Changing a minibinder against a peptidyl-prolyl cis-trans isomerase

The surface this binder covers is mostly loop, with short stretches of helix, and mixes charged and polar side chains with prolines and other nonpolar residues. It belongs to a peptidyl-prolyl cis-trans isomerase from a Planctomycetota bacterium. The binder is a helical protein of 83 residues. However plausible they look, all structures and binding effects here are computed predictions, not measurements.

Target sequence: MKVLRQAATGPSPALRLRAGGHLGTLGVPVPELPSHFREAFGGPRRTRVTRATIRTTRGAITVRLFPNQAPITVHNFVTLAGRGYFDGILFHRVVPAFVAQAGCPRGDGWGGPGHVIPCEVNDLTYRRGTLGMALAGKDTGGSQWFLCHEPQPRLDLRYTIFGEIQDGWDVLDALLPEDVILGVEVSEGR

Starting binder: QYEYVDSLSEEKKKEFIKLLKELIKERRKLFKSDFSRDQKRKVRKALKKIIRFLKKNGMTKDEALSSLQISLYYLEPEIFKKQ

A model of the two together, with the target as the first chain:
């Protein structure tokens, strides 16, 4: 039972694209995204999950997760993945030589899982293949994340790093804005 | 589980909170400076101090990092009220 997408109450993605991508331009309210991480998942904890395979319409990307460096962010990602949260979600923003971003259930950058997580500071730096948490300001992480095409030192300490690509580099380079996550499988394996 | 920090003596918990306050203050300055290189260095220095402290008290680097993040989640509202 991995089919759980948050329903959007706003206009269709096609209508939002015609309106220039501005979610609120038609006067339709964005759904409220309240609540604490504890209410969603029973509180932060370090998970033993260290690996995720992101299956996409371009192939699979395998990532190593960093549950010790970013326990809250990894726990959130793993819990959402285990619920099938990412199934059918677009890579809604792909900027060449910068990042491929996904995890928005609305497909427009405004959606999330109905809760937020804090930013986690660690000693990692953004390199090619680094997995980071997307934000709309301090402590606003939710379900959106990105993979770096190249080193991005200006992102260091700004966005929580919670993983890195182990395999699937050709897939990363081939992703386009309309590509879709088919599923995310997680494991404790090596 | 937050047992690593909870096992510290009261004196060591006070030192941990002092170091947390330092880190939180430097991170706030980081956001104000739009993530300047100098302020990143100061945040990294504050982070290293906390990690060194926790390691001296029996934690591995990985345990120290995860304990720090979980402690911040529960303690930051108490230390520096978010308005």
């Amino acid at each position: 039972m991995k089919v759980l997408r948050q329903a959007a109450t706003g206009p269709s993605p096609a209508l939002r694209l015609r309106a220039g991508g501005h979610l609120g331009t038609l006067g339709v309210p964005v759904p409220e995204l309240p609540s604490h991480f504890r209410e969603a998942f029973g509180g932060p904890r370090r998970t033993r999950v260290t690996r995720a395979t992101i299956r996409t319409t371009r192939g699979a990307i395998t990532v190593r997760l960093f549950p010790n460096q970013a326990p809250i962010t990894v726990h959130n990602f793993v819990t959402l993945a285990g619920r099938g949260y990412f199934d059918g979600i677009l890579f809604h923003r792909v900027v060449p030589a910068f990042v491929a971003q996904a995890g928005c259930p609305r497909g427009d950058g405004w959606g999330g899982p109905g809760h937020v997580i804090p930013c986690e500071v660690n000693d990692l730096t953004y390199r090619r293949g680094t997995l980071g948490m997307a934000l709309a300001g301090k402590d606003t992480g939710g379900s959106q994340w990105f993979l770096c095409h190249e080193p991005q030192p200006r992102l260091d300490l700004r966005y929580t790093i919670f993983g890195e690509i182990q395999d699937g580099w050709d897939v990363l380079d081939a992703l386009l804005p309309e590509d879709v996550i088919l599923g995310v499988e997680v494991s404790e394996g090596r | 589980q937050y047992e690593y920090v909870d096992s510290l003596s009261e004196e060591k918990k006070k030192e941990f909170i002092k170091l947390l306050k330092e880190l939180i203050k430097e991170r706030r300055k980081l956001f104000k400076s739009d993530f300047s290189r100098d302020q990143k260095r100061k945040v990294r220095k504050a982070l290293k101090k906390i990690i060194r402290f926790l390691k001296k008290n029996g934690m591995t680097k990985d345990e120290a990092l995860s304990s720090l993040q979980i402690s911040l989640y529960y303690l930051e509202p108490e230390i520096f009220k978010k308005q």

Each trial changes the incumbent, meaning the best design so far, and is compared with it. Changes always refer to binder residues.

1. Q: Would R27→L leave the binder holding the target any differently from the incumbent? A: Yes, far more weakly, by prediction. In helix 2, R27 packs against target V121 and lies near the like charge of target K138. Leucine removes that charge and might seem a good partner for valine, yet no reliable pose emerges. Arginine's reach or polar tip may matter more than any repulsion. R27 stays.

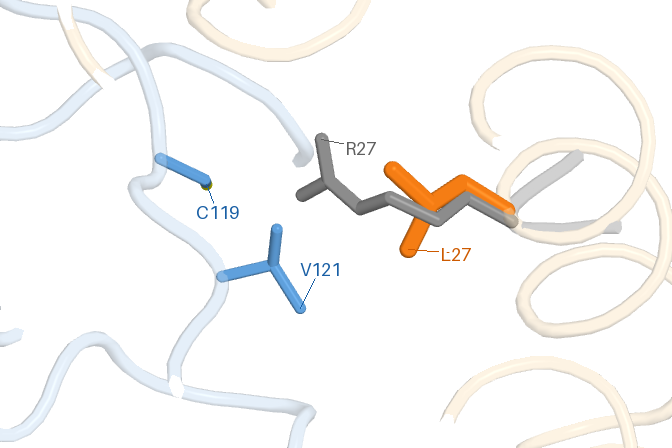
R27→L near target C119 and V121, with the old side chain gray, the new one orange and target residues blue. Throughout, dashed lines are the polar contacts of just the one model drawn; some don't hold up in repeat predictions, and the text doesn't count them.

2. Q: Does Q69→I + Y74→I reduce the binder's affinity? A: Yes, predicted affinity falls. In helix 4, binder Q69 rests on target P71 and E120 and hydrogen-bonds to the backbone of target V121, while Y74 lies against target R38 and P44. The variant cannot be placed with confidence. Isoleucine offers neither an amide nor a broad ring, but we cannot tell which loss matters. Neither change is kept.

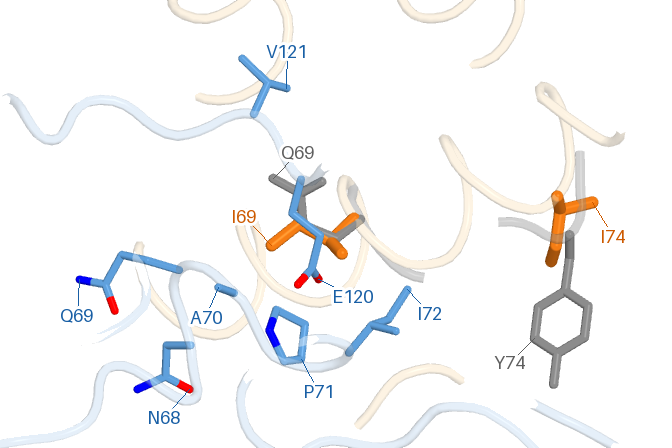
Q69→I + Y74→I, with target residues including P71, E120 and V121.

3. Q: Does R44→H raise, lower or preserve binding? A: It lowers it in the model. From helix 3, R44 forms a salt bridge with target D156 and touches target L157. Histidine keeps the leucine contact but loses the bridge, and the pose shifts. Shorter and mostly neutral, it is probably a poor partner for this aspartate. R44 remains.

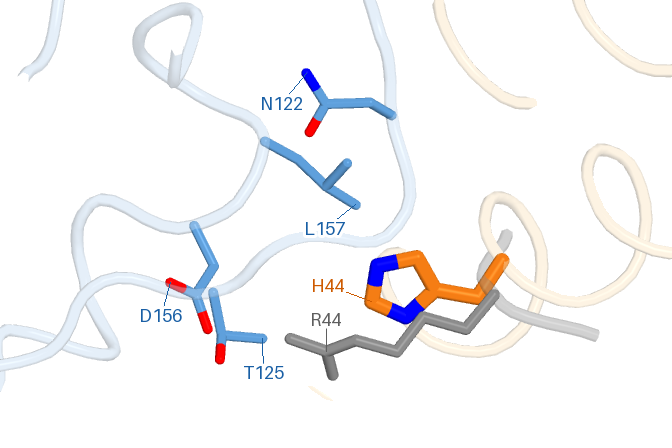
R44→H beside target D156 and L157.

4. Q: Does L30→F + F31→K sacrifice binding strength? A: Yes, a great deal of predicted strength is lost. These helix 2 neighbours meet target L157 and K138 respectively, and with both replaced no dependable pose is found. A ring at 30 may crowd the site, and lysine at 31 could bring a positive charge up to the target's lysine. This trial cannot separate the two, and both are dropped.

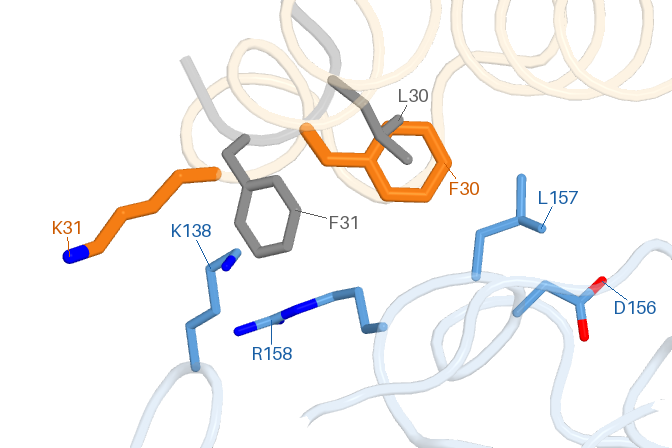
L30→F + F31→K near target K138, D156, L157 and R158.

5. Q: Would Q1→K make the binder bind any differently? A: No, the prediction is essentially the same. At the start of the chain, Q1 only grazes target R45, and lysine finds no lasting partner. The position seems to contribute little, and the incumbent stands.

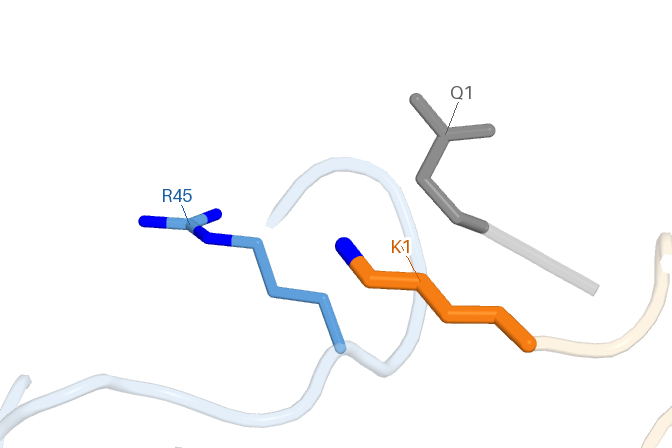
Q1→K with target R45.

6. Q: Does Y73→F reduce affinity? A: No, computed affinity is about level. Y73, in helix 4, packs against target F37, P44, I72 and P118 and hydrogen-bonds to the backbone of target R38. Phenylalanine loses that bond and trades target P44 for F41. The pose shifts, bringing binder V5 against target H22 and L26, and binder K13 against target T25. The hydroxyl looks dispensable, though the new contacts may mask a cost. Y73 is retained.

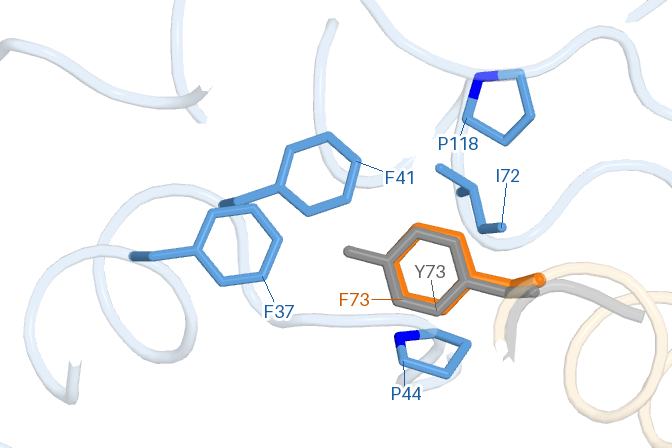
Y73→F among target F37, F41, P44, I72 and P118.

7. Q: Is binding raised, lowered or preserved by L47→I? A: It is predicted to be preserved. L47, in helix 3, lies along target V121, N122 and D123. In a shifted pose, isoleucine still meets V121 and N122, though not D123. A similarly sized nonpolar side chain apparently serves as well. With nothing gained, L47 stays.

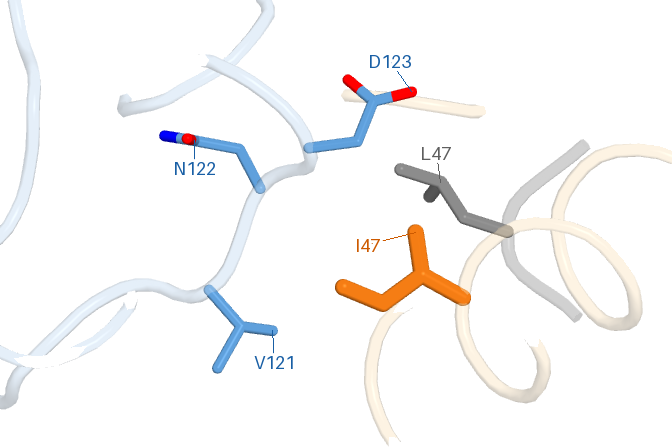
L47→I along target V121, N122 and D123.

8. Q: Does D34→K cost binding strength? A: Yes, modelled strength drops. D34, in the loop after helix 2, forms a salt bridge with target R158. Lysine makes no stable contact, the pose moves, and binder Y74 comes away from target P44. Reversing the charge plausibly turns an attraction into a repulsion. The change is discarded.

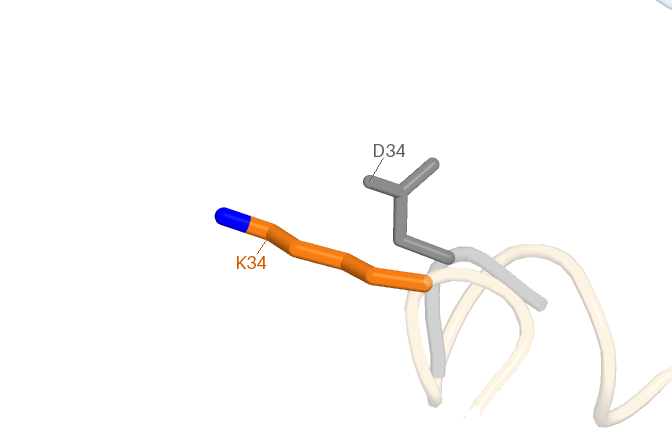
D34→K, with no target residue close enough to be drawn.

9. Q: Would R27→H alter how tightly the binder holds? A: Yes, it is expected to hold more weakly. Where arginine lies against target V121, histidine meets target P96 instead, with the binder in a different pose. Both histidine and leucine are shorter than arginine and lack its guanidinium group, which suggests that length or that group helps seat helix 2. R27 stays.

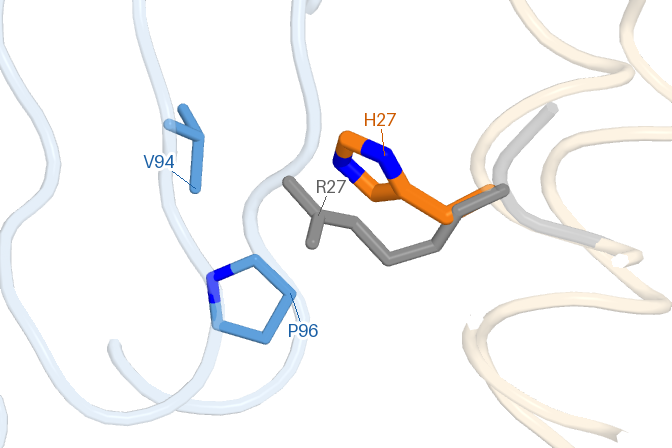
R27→H with target V94 and P96.

10. Q: Does L30→W reduce affinity? A: Yes, sharply, according to the prediction. L30 makes a nonpolar contact with target L157, and with tryptophan the binder's placement becomes uncertain. There may be too little room for a large ring, which would also fit trial 4, although that trial included another change. L30 is kept.

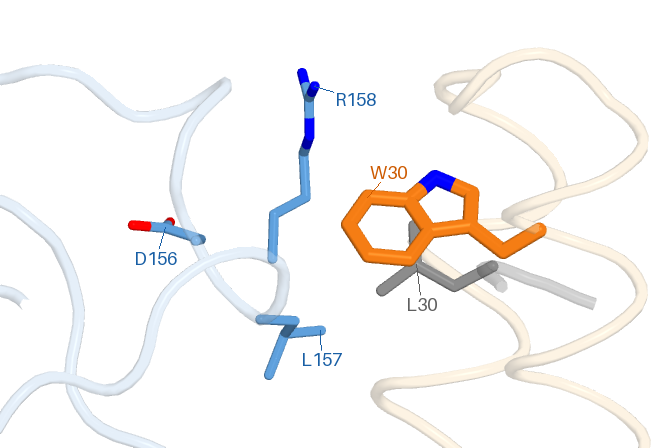
L30→W near target D156, L157 and R158.

11. Q: Does L23→D + L65→H raise, lower or preserve binding? A: It raises predicted binding greatly. In helix 2, L23 just brushes target V121, and aspartate has no persistent contact. In helix 4, L65 touches target Q69, whereas histidine meets target N68 and D123. The pose shifts, binder L47 leaves target V121, and binder K61 loses its salt bridge with target D123. A polar ring may suit these polar neighbours better than leucine, but neither change is tested alone, so the credit belongs to the pair. Both enter the new incumbent.

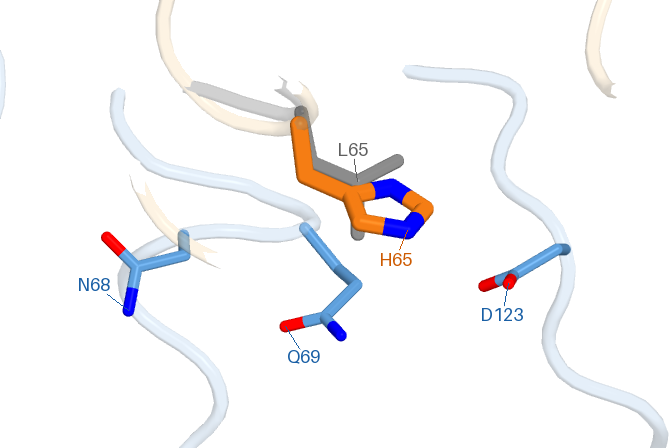
L65→H with target N68, Q69 and D123.

12. Q: Does S66→N sacrifice binding strength? A: Yes, the computed loss is large. S66, in helix 4, packs against target N68, and their backbones share a hydrogen bond. Asparagine keeps the bond but loses the packing, and as the pose shifts binder K40 gains a hydrogen bond to the backbone of target R154. Such a close approach may need a small side chain, though the contacts hardly explain so large a loss. S66 remains.

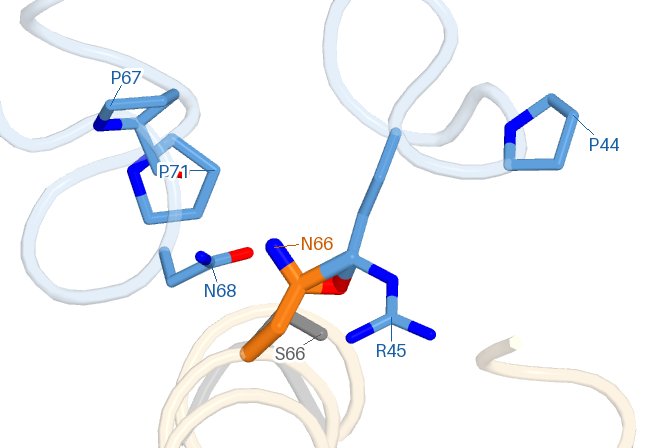
S66→N near target P44, R45, P67, N68 and P71.

13. Q: Would F31→L leave binding any different from the incumbent's? A: Yes, the model has it much weaker. F31 lies against target G137 and K138, and the leucine variant settles into no convincing pose. A flat ring can cover a glycine backbone and the carbon chain of a lysine, so nonpolar character alone seems insufficient here. Losing the ring could also contribute in trial 4. F31 stays.

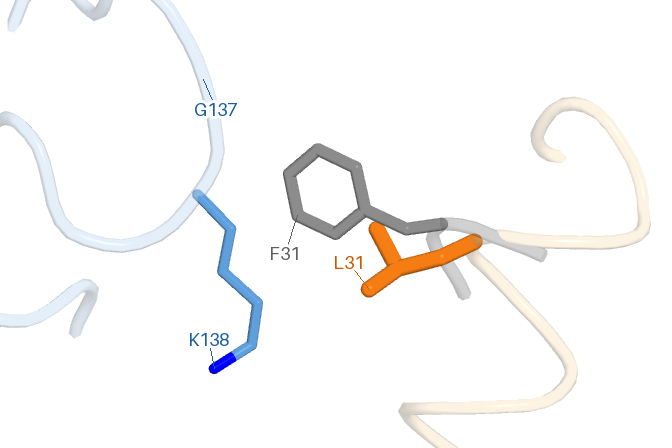
F31→L beside target G137 and K138.

14. Q: Does I70→L reduce affinity? A: No, it raises predicted affinity. In this incumbent, I70 of helix 4 only skims target P44 and P71, whereas leucine packs against P71. With the shift in pose, binder F31 reaches target C119 and binder Y74 hydrogen-bonds to the backbone of target P44. Binder K40 loses its bond to the backbone of target P153, and binder V43 leaves target L157. Leucine branches farther from the backbone, which may fit the proline better. This becomes the incumbent.

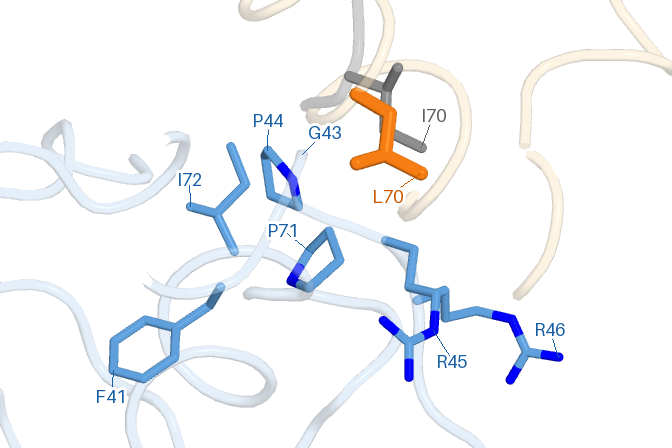
I70→L among target residues including P44, P71 and I72.

15. Q: Is binding raised, lowered or preserved by H65→N + P77→L? A: It is greatly lowered in the prediction. H65 now touches target Q69 and D123, while asparagine meets target N68 and Q69. Position 77, also in helix 4, has no regular target contact before or after. The pose shifts, breaking binder D34's salt bridge with target R158, binder F35's contact with target L157, and binder K40's bond to the backbone of target D156. Losing histidine or replacing a proline that shapes the helix could be responsible. Neither change is kept.

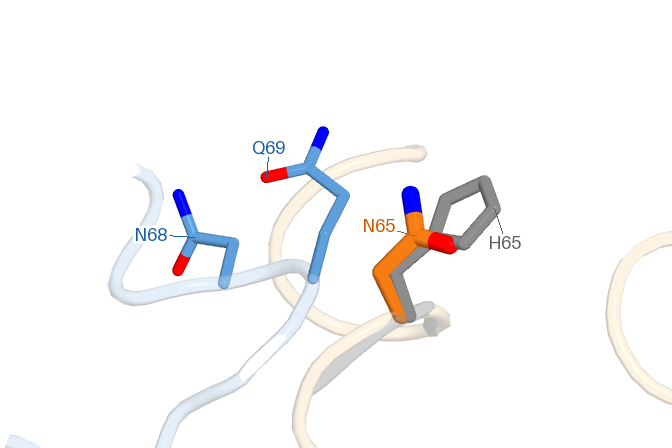
H65→N with target N68 and Q69.

The best design overall is that of trial 14, carrying L23→D + L65→H + I70→L. It is predicted to bind far better than the starting design, with a confidently modelled interface.

Final binder: QYEYVDSLSEEKKKEFIKLLKEDIKERRKLFKSDFSRDQKRKVRKALKKIIRFLKKNGMTKDEAHSSLQLSLYYLEPEIFKKQ

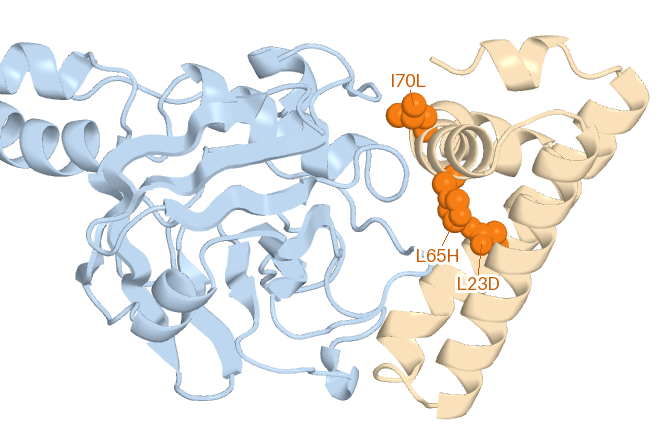
The final complex, with the target pale blue, the binder pale orange and side chains that differ from the start as orange spheres.

What does this target want from a binder? Around target D156, L157 and R158, the predictions favor complementary charges beside nonpolar packing: binder R44 for the aspartate, D34 for the arginine, and leucine at 30. Binder F35 and K40 also contact this patch, though neither is varied. At target V121 they favor binder R27, which hydrogen-bonds to its backbone in the final design, and at target C119 and K138 the ring of F31. Position 47 accepts leucine or isoleucine.

Along helix 4, the predictions favor small serine at 66 against target N68, leucine at 70 against target P71, and tyrosine or phenylalanine at 73 against target I72 and P118. Binder H65 is supported together with D23, and binder Q69 and Y74 are likewise supported only as a pair.

They count against shortening R27 or R44, reversing the charge at 34, putting a bulky ring at 30, removing the ring at 31 and enlarging S66.